# Fitting a minibinder to a 2Fe-2S ferredoxin domain

How can a binder cover a surface that mixes acidic side chains, greasy methionines and loops with exposed backbone? Charges need counter-charges, nonpolar groups need a close fit, and buried backbone needs hydrogen bonds. This site on a 2Fe-2S ferredoxin-type domain-containing protein from Gammaproteobacteria poses all three problems to a 74-residue minibinder.

Target: MPEITFVDFAGNETKVDVPSGTSLMQAAMENMVEGIEAECGGSGSCATCHCYLTTDWHGKISDPDSNESDMLEMVTEPKDLSRLSCQVLVSDEHHGLHVHLPESQY

Starting binder: NVEELYREFIRRAEQIPSKRAREAYLKFAIRHIQGMHYINSLLFKQGKASREMLEALKHYNRRLFEELRRHLAQ

In silico complex, binder last:
């Protein structure tokens, strides 16, 4: 199982082992990681599961599709590496991925 | 229209005496606007919604974030 590290806004790290095929949102919620609200339950119809990826992973994780890109305009502090965590599925090649959480989802 | 919806959200929030309940209501309003944006974005790709509607939803999403933060700072 790939290990994913969630980094909250204060810099606290939570390392979790994630089965491939699990979304970043589901992994965070199942491991009690703070900072993801996910009010729509991962359907992609809200903007409360916002996270940031890092440049080290550019090209190794798929870009947002047009639906995710539209919803990313609704997050509180969008950046070039913003993703909706419910739309990012973990695979074996994601071992060592760091996922940064915003200060607030609101 | 979205402006009228926003004003109604603010009016109702101001009538809620509990700070915790008012916070929950403002979060509900934000989710509602985000849900409308999701649906209207899909409709826009089908030629069934306007760019103006999408821009209004983005605008009032930001306004509601500001209202929630102002409320939390009290």
């Amino acid at each position: 199982m790939p290990e994913i590290t969630f980094v909250d806004f204060a810099g606290n790290e939570t390392k979790v082992d994630v089965p491939s095929g699990t979304s970043l949102m589901q992994a965070a919620m199942e491991n009690m990681v703070e900072g993801i609200e996910a009010e729509c339950g991962g359907s992609g119809s809200c903007a409360t599961c916002h996270c940031y990826l890092t440049t080290d992973w550019h090209g190794k994780i798929s870009d947002p599709d047009s639906n995710e890109s539209d919803m990313l305009e609704m997050v509180t502090e969008p950046k070039d590496l913003s993703r909706l965590s419910c739309q990012v599925l973990v695979s074996d090649e994601h071992h060592g991925l760091h996922v940064h959480l915003p200060e607030s989802q609101y | 229209n979205v402006e009228e919806l926003y004003r109604e959200f603010i009016r109702r929030a101001e009538q809620i005496p509990s700070k915790r309940a008012r916070e929950a209501y403002l979060k509900f309003a934000i989710r509602h606007i985000q849900g409308m944006h999701y649906i209207n974005s899909l409709l826009f790709k089908q030629g069934k919604a306007s760019r103006e509607m999408l821009e209004a939803l983005k605008h009032y999403n930001r306004r509601l974030f500001e209202e929630l933060r102002r409320h939390l700072a009290q």

Every structure and binding outcome here comes from computer modeling, not measurement. Each step mutates the reference, meaning the best design so far, and is judged against it. Binder positions 27 to 45 lie on helix 2, and 57 to 69 on helix 3.

## Around the target's methionines

Step 1. Binder Leu57 only grazes target Met74. Does L57M make the binder stickier?

Result: No, it is predicted to be less sticky. Met57 finds no lasting contact, while binder Gln34 and Asn61 lose their hydrogen bonds to the backbone of target Ala47 and Met74. Other bonds form, but the mutation seems to unsettle its neighbors.

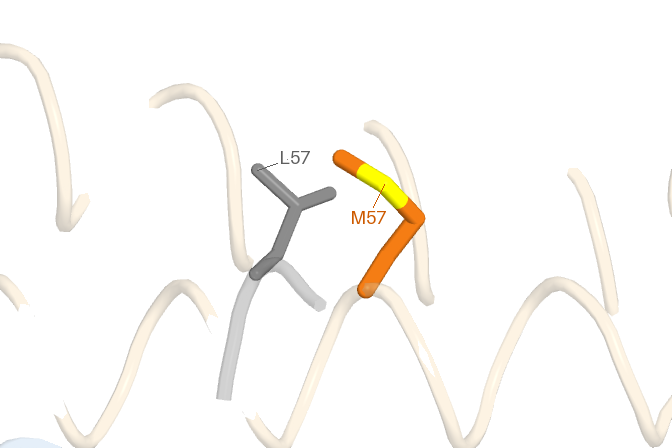
L57M, with the old side chain gray and the new one orange; target residues, blue in these close-ups, are too distant to appear here. Each close-up shows one of several predicted models, with close polar atoms joined by dashes; the text counts only contacts that most of the models share.

Step 2. Binder Tyr38 rests on target Gly44, Ser45 and Met71. Is Y38S worth making?

Result: Probably not; binding is predicted to fall. Ser38 touches Ser45 and Met71 but misses Gly44, so the ring's reach likely matters.

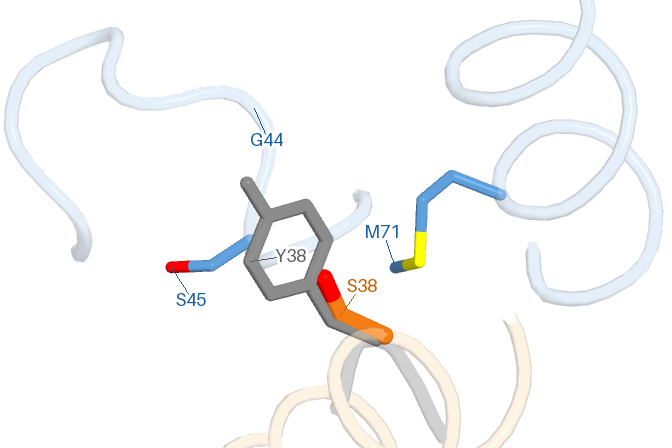
Y38S beside target Gly44, Ser45 and Met71.

Step 3. Binder Asn61 lies against target Met74 and hydrogen-bonds to its backbone. How would N61L change engagement?

Result: Predicted engagement weakens greatly. Leu61 touches target Met71 and Met74, but the binder shifts, and its Gln34 leaves target Ala47. Leucine's side chain cannot hydrogen-bond, which probably removes an anchor.

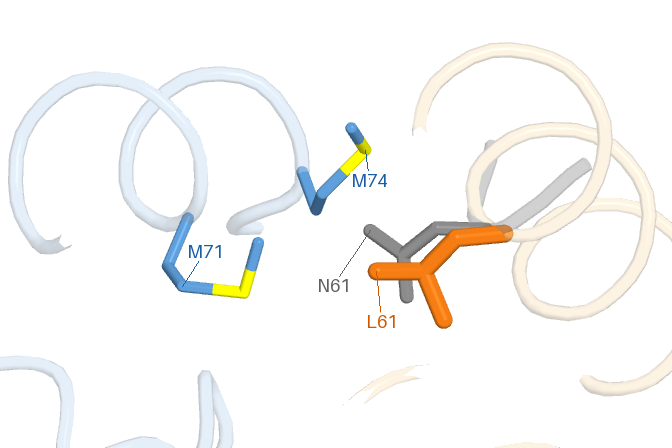
L61 and the original asparagine overlaid for N61L, beside target Met71 and Met74.

## The acidic helical face and its surroundings

Step 4. Binder Leu57 grazes target Met74, Lys58 touches Met74 and forms a salt bridge with Glu73, and Leu68 meets Tyr106. Where does the L57N, K58Y, L68M variant land?

Result: Far below the reference in predicted binding, with no reliable placement on the target. Losing the positive charge is a plausible cause, but three simultaneous mutations prevent assigning blame.

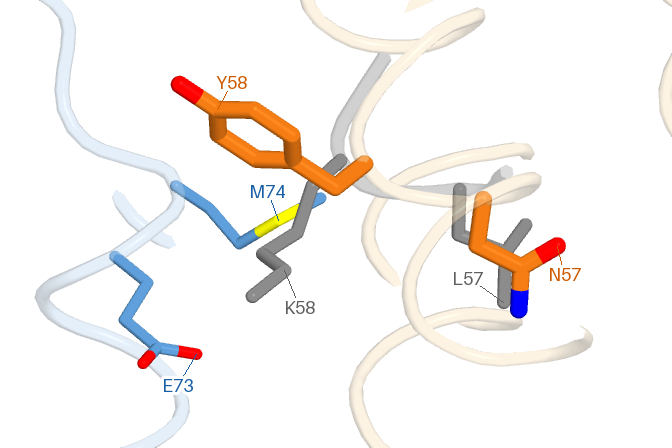
K58Y and L57N laid onto the earlier pose, near target Glu73 and Met74.

Step 5. Binder Lys58 pairs with target Glu73 and leans on Met74. Is K58M alone a gain-of-affinity mutation?

Result: No, predicted affinity drops sharply, and the model cannot place the binder with confidence. Methionine is similarly long but uncharged, suggesting that the salt bridge is important.

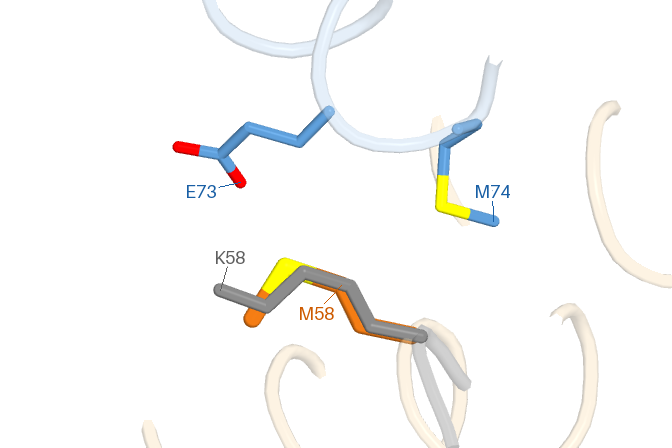
K58M near target Glu73 and Met74.

Step 6. Binder Gln34 bonds to target Ala47's backbone and touches Met74, Leu42 brushes Asn67, and Lys45 contacts Ser66, Asn67 and Asp70. Do Q34N, L42F and K45R together hold the target more firmly?

Result: No, far less firmly by prediction, and no dependable pose emerges. The shorter Asn34 may fall short of the backbone, though either other mutation could be responsible.

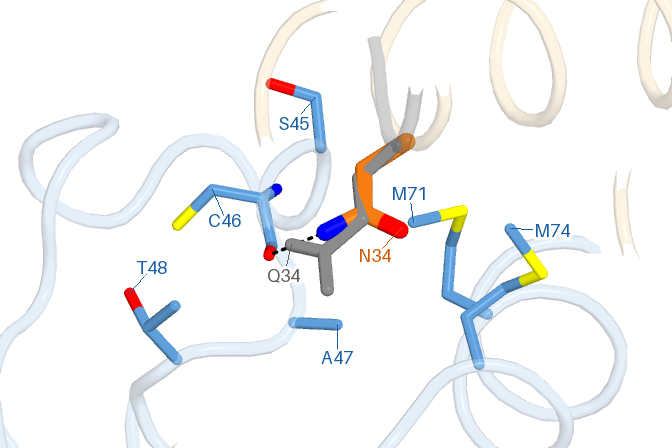
Q34N near target Cys46, Ala47, Thr48 and Met74.

Step 7. Binder Lys45 touches target Ser66, hydrogen-bonds to Asn67 and forms a salt bridge with Asp70. Does K45Q make the binder stickier?

Result: No, the model makes it less sticky. Gln45 bonds to target Ser66, and binder Ser41 to Asp70, but these neutral bonds apparently cannot replace a charge pair.

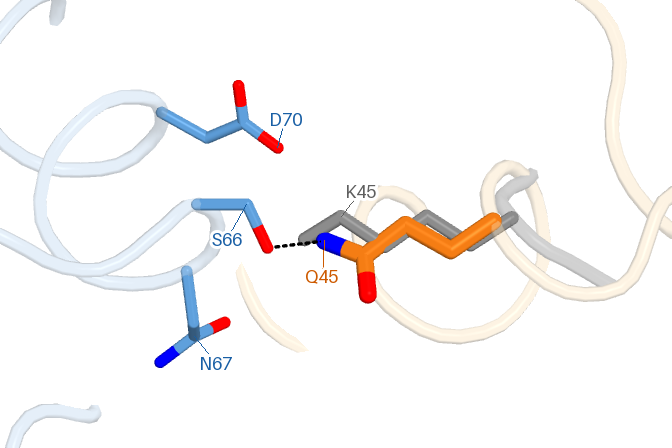
K45Q beside target Ser66, Asn67 and Asp70.

## The loops and the terminal tyrosine

Step 8. Binder Ile30 touches target Tyr106, Tyr38 covers Gly44, Ser45 and Met71, and Arg69 hydrogen-bonds to Thr76. Are I30F, Y38L and R69S worth making together?

Result: Probably not; a large loss of binding is predicted, and the pose is uncertain. Removing the ring at 38 echoes step 2, but its share of the loss is unknown.

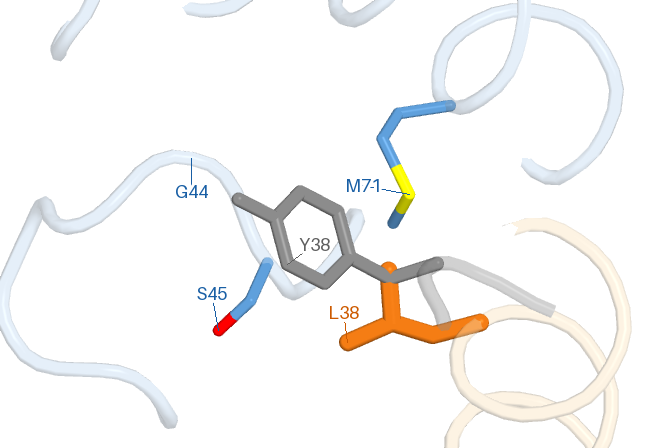
Y38L near target Gly44, Ser45 and Met71.

Step 9. Binder Lys27 lies against target Tyr106. How would K27T change engagement?

Result: It weakens modeled engagement. Thr27 still touches Tyr106, while binder Arg31 loses its salt bridge to target Glu39. Less positive charge near an acidic loop may hurt, but the contacts do not settle the cause.

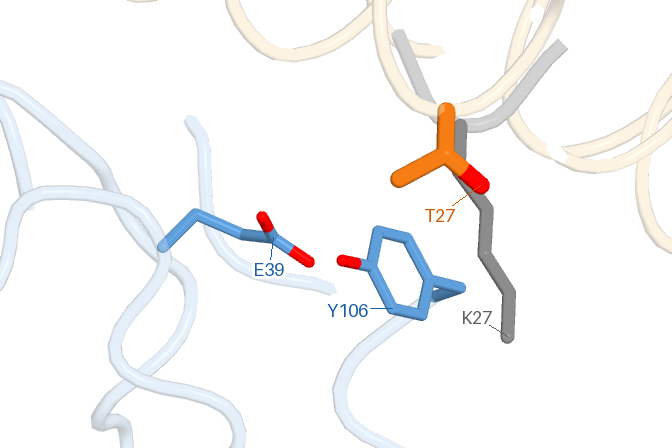
K27T with target Glu39 and Tyr106.

Step 10. Binder Arg69 hydrogen-bonds to target Thr76. Where does R69Y land relative to the reference?

Result: Far below it in predicted binding. Tyr69 keeps that bond, touches target Tyr106 and bonds to its backbone, while binder Phe65 loses target Val75. The contacts hardly explain so large a fall; arginine's charge may matter.

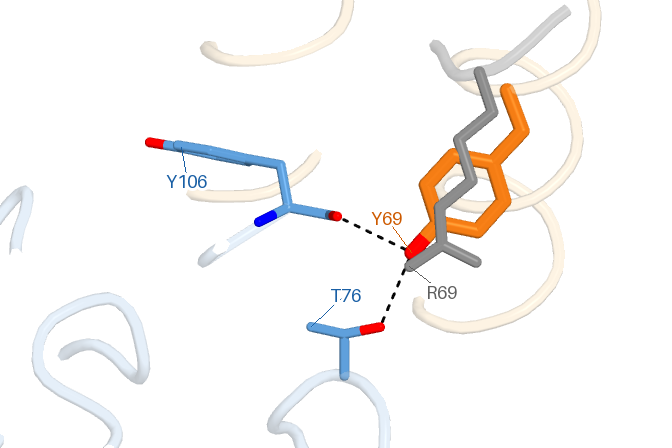
R69Y beside target Thr76 and Tyr106.

Step 11. Binder Ile30 meets target Tyr106, Gln34 holds Ala47 and Met74, and Tyr38 covers Gly44, Ser45 and Met71. Is the combination I30F, Q34I, Y38S a gain in affinity?

Result: No, computed affinity falls steeply. The binder moves: Phe30 now meets target Glu39, Ile34 meets Cys40 and Cys46, and Ser38 bonds to Ser43. These contacts seem a poor trade for the original fit, though no single mutation can be blamed.

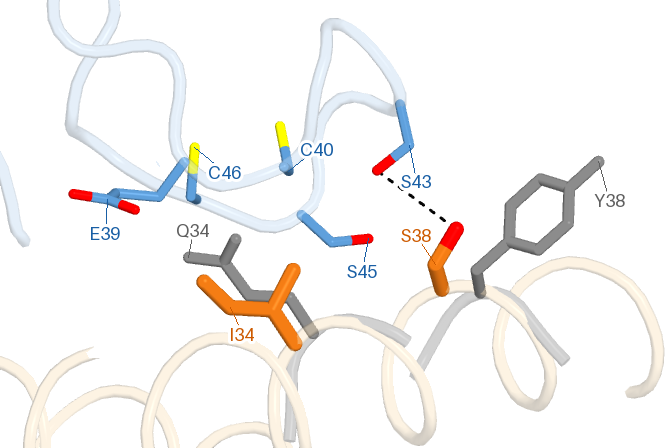
Q34I and Y38S, with the old binder overlaid on the new pose, near target Cys40, Ser43 and Cys46.

Step 12. Binder Leu68 sits against target Tyr106. Does L68M alone leave the target more firmly bound?

Result: Yes, more firmly in the prediction, and this becomes the reference. Met68 still touches Tyr106, now joined by binder Arg69. Binder Lys27 gains a salt bridge to target Glu37 and touches Glu39, while Arg31 loses its bridge. Flexible methionine may let this edge settle differently.

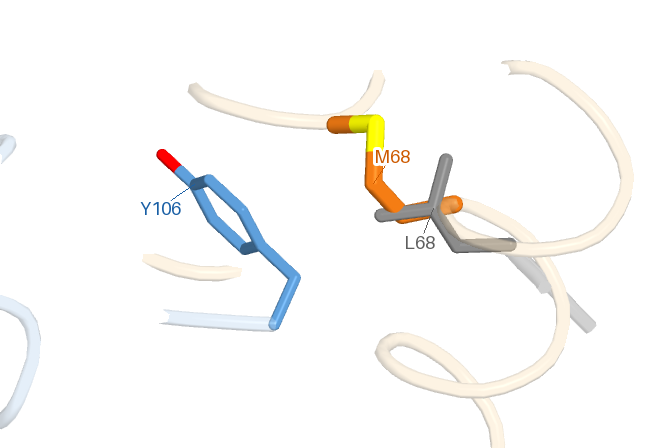
L68M beside target Tyr106.

## Across the center and edges

Step 13. Binder His37 rests on target Asp70 and Met74. Does H37F make the binder stickier?

Result: Yes, it is predicted to be stickier, and the new reference carries both L68M and H37F. Phe37 keeps both contacts and adds target Met71. A nonpolar ring likely suits the two methionines better than polar histidine does.

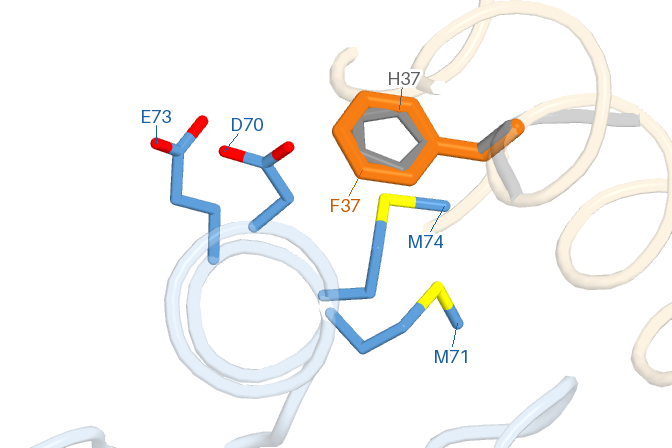
H37F among target Asp70, Met71, Glu73 and Met74.

Step 14. Binder Phe37 covers target Asp70, Met71 and Met74, Ser41 touches Asp70, and Asn61 bonds to Met74's backbone. Are F37L, S41W and N61R worth making?

Result: Probably not; predicted binding falls a long way, with no trustworthy pose. Two bulky side chains may crowd the center while the ring and the asparagine anchor disappear, but their effects cannot be separated.

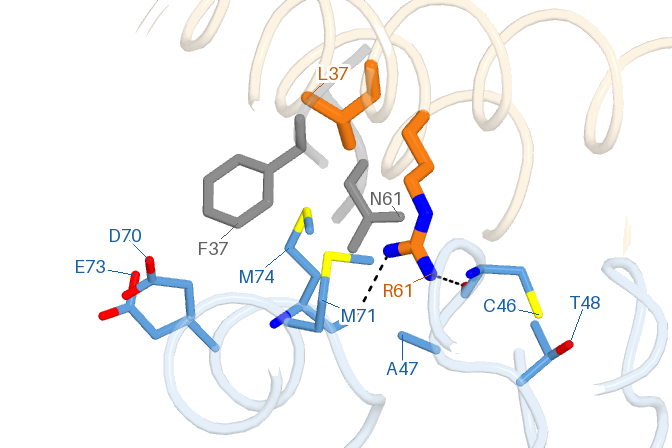
N61R and F37L near target Ala47, Asp70, Met71 and Met74.

Step 15. Binder Arg31 touches target Glu39, Phe44 has no lasting contact, and Met68 meets Tyr106. How would R31Y, F44H and M68L change engagement?

Result: They strengthen predicted engagement, and this becomes the reference. Tyr31 covers target Glu39 and Cys40, His44 stays off the target, and the restored Leu68 still meets Tyr106. Binder Lys27 trades its Glu37 bridge for contact with Tyr106, and Lys45 loses hydrogen bonds to Ser66 and Asn67. Tyrosine's broader coverage is a plausible cause, although it is not tested alone.

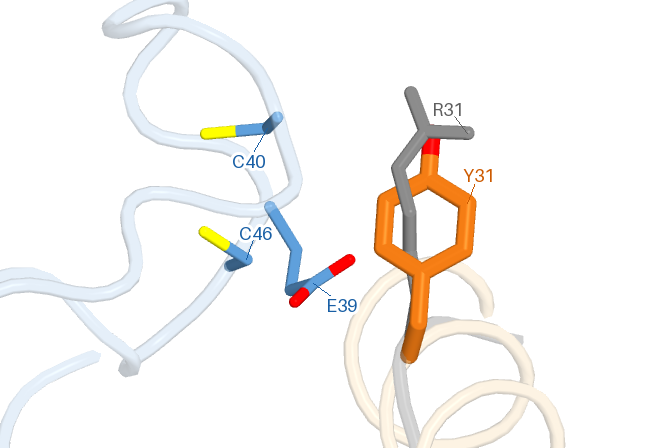
R31Y beside target Glu39, Cys40 and Cys46.

Step 16. Binder Tyr60 has no lasting contact, Phe65 spans target Val75, Thr76 and Tyr106, and Arg69 bonds to Thr76 and Tyr106's backbone. Where does the Y60F, F65L, R69A variant land?

Result: Below the reference in predicted binding. Leu65 keeps only Tyr106, and neither Phe60 nor Ala69 holds the target. Binder Tyr31 adds target Cys46, but the losses at 65 and 69 together probably outweigh that.

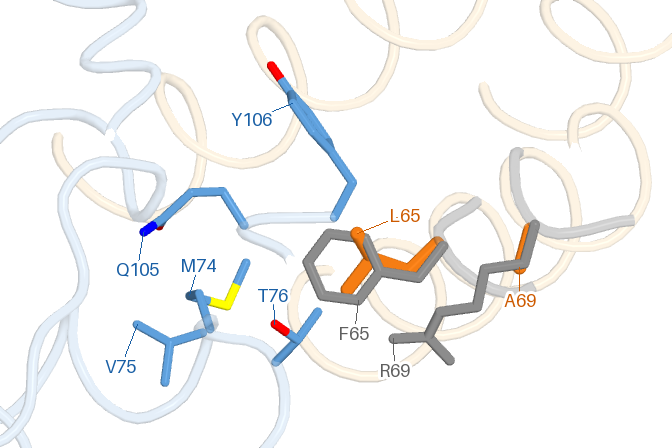
F65L and R69A near target Val75, Thr76 and Tyr106.

## What this target wants

The best design comes from step 15 and differs from the start by R31Y, H37F and F44H. Its predicted binding is far better than the start's, and its interface is modeled with confidence.

Final binder: NVEELYREFIRRAEQIPSKRAREAYLKFAIYHIQGMFYINSLLHKQGKASREMLEALKHYNRRLFEELRRHLAQ

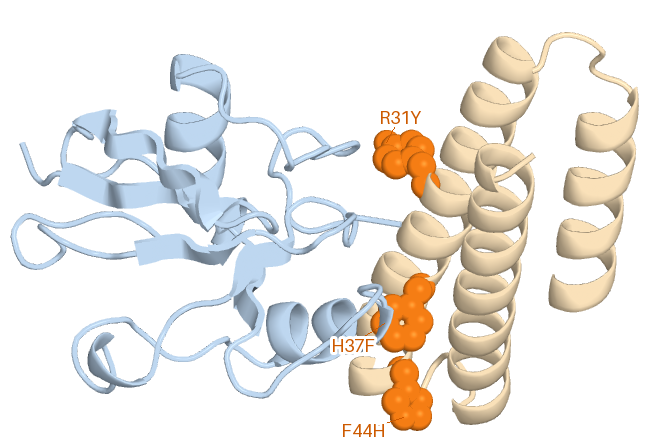
The final complex, with the target pale blue, the binder pale orange and side chains that differ from the start as orange spheres.

The predictions favor aromatic rings at binder positions 37 and 38, covering the target's methionines and the Gly44–Ser45 loop. Tyr31 over target Glu39 and Cys40, and Phe65 over Val75, Thr76 and Tyr106, also appear useful, though the evidence comes from combined mutations. Binder Lys27, Ile30 and either leucine or methionine at 68 surround target Tyr106.

They also favor precise polar partners: binder Lys58 for target Glu73, Lys45 for Asp70, Arg69 for Thr76, and Asn61 and probably Gln34 for the backbone of Met74 and Ala47. Avoid neutralizing those positive residues, shrinking Tyr38 or Lys27, placing methionine at 57, or trading a backbone hydrogen bond for nonpolar contact.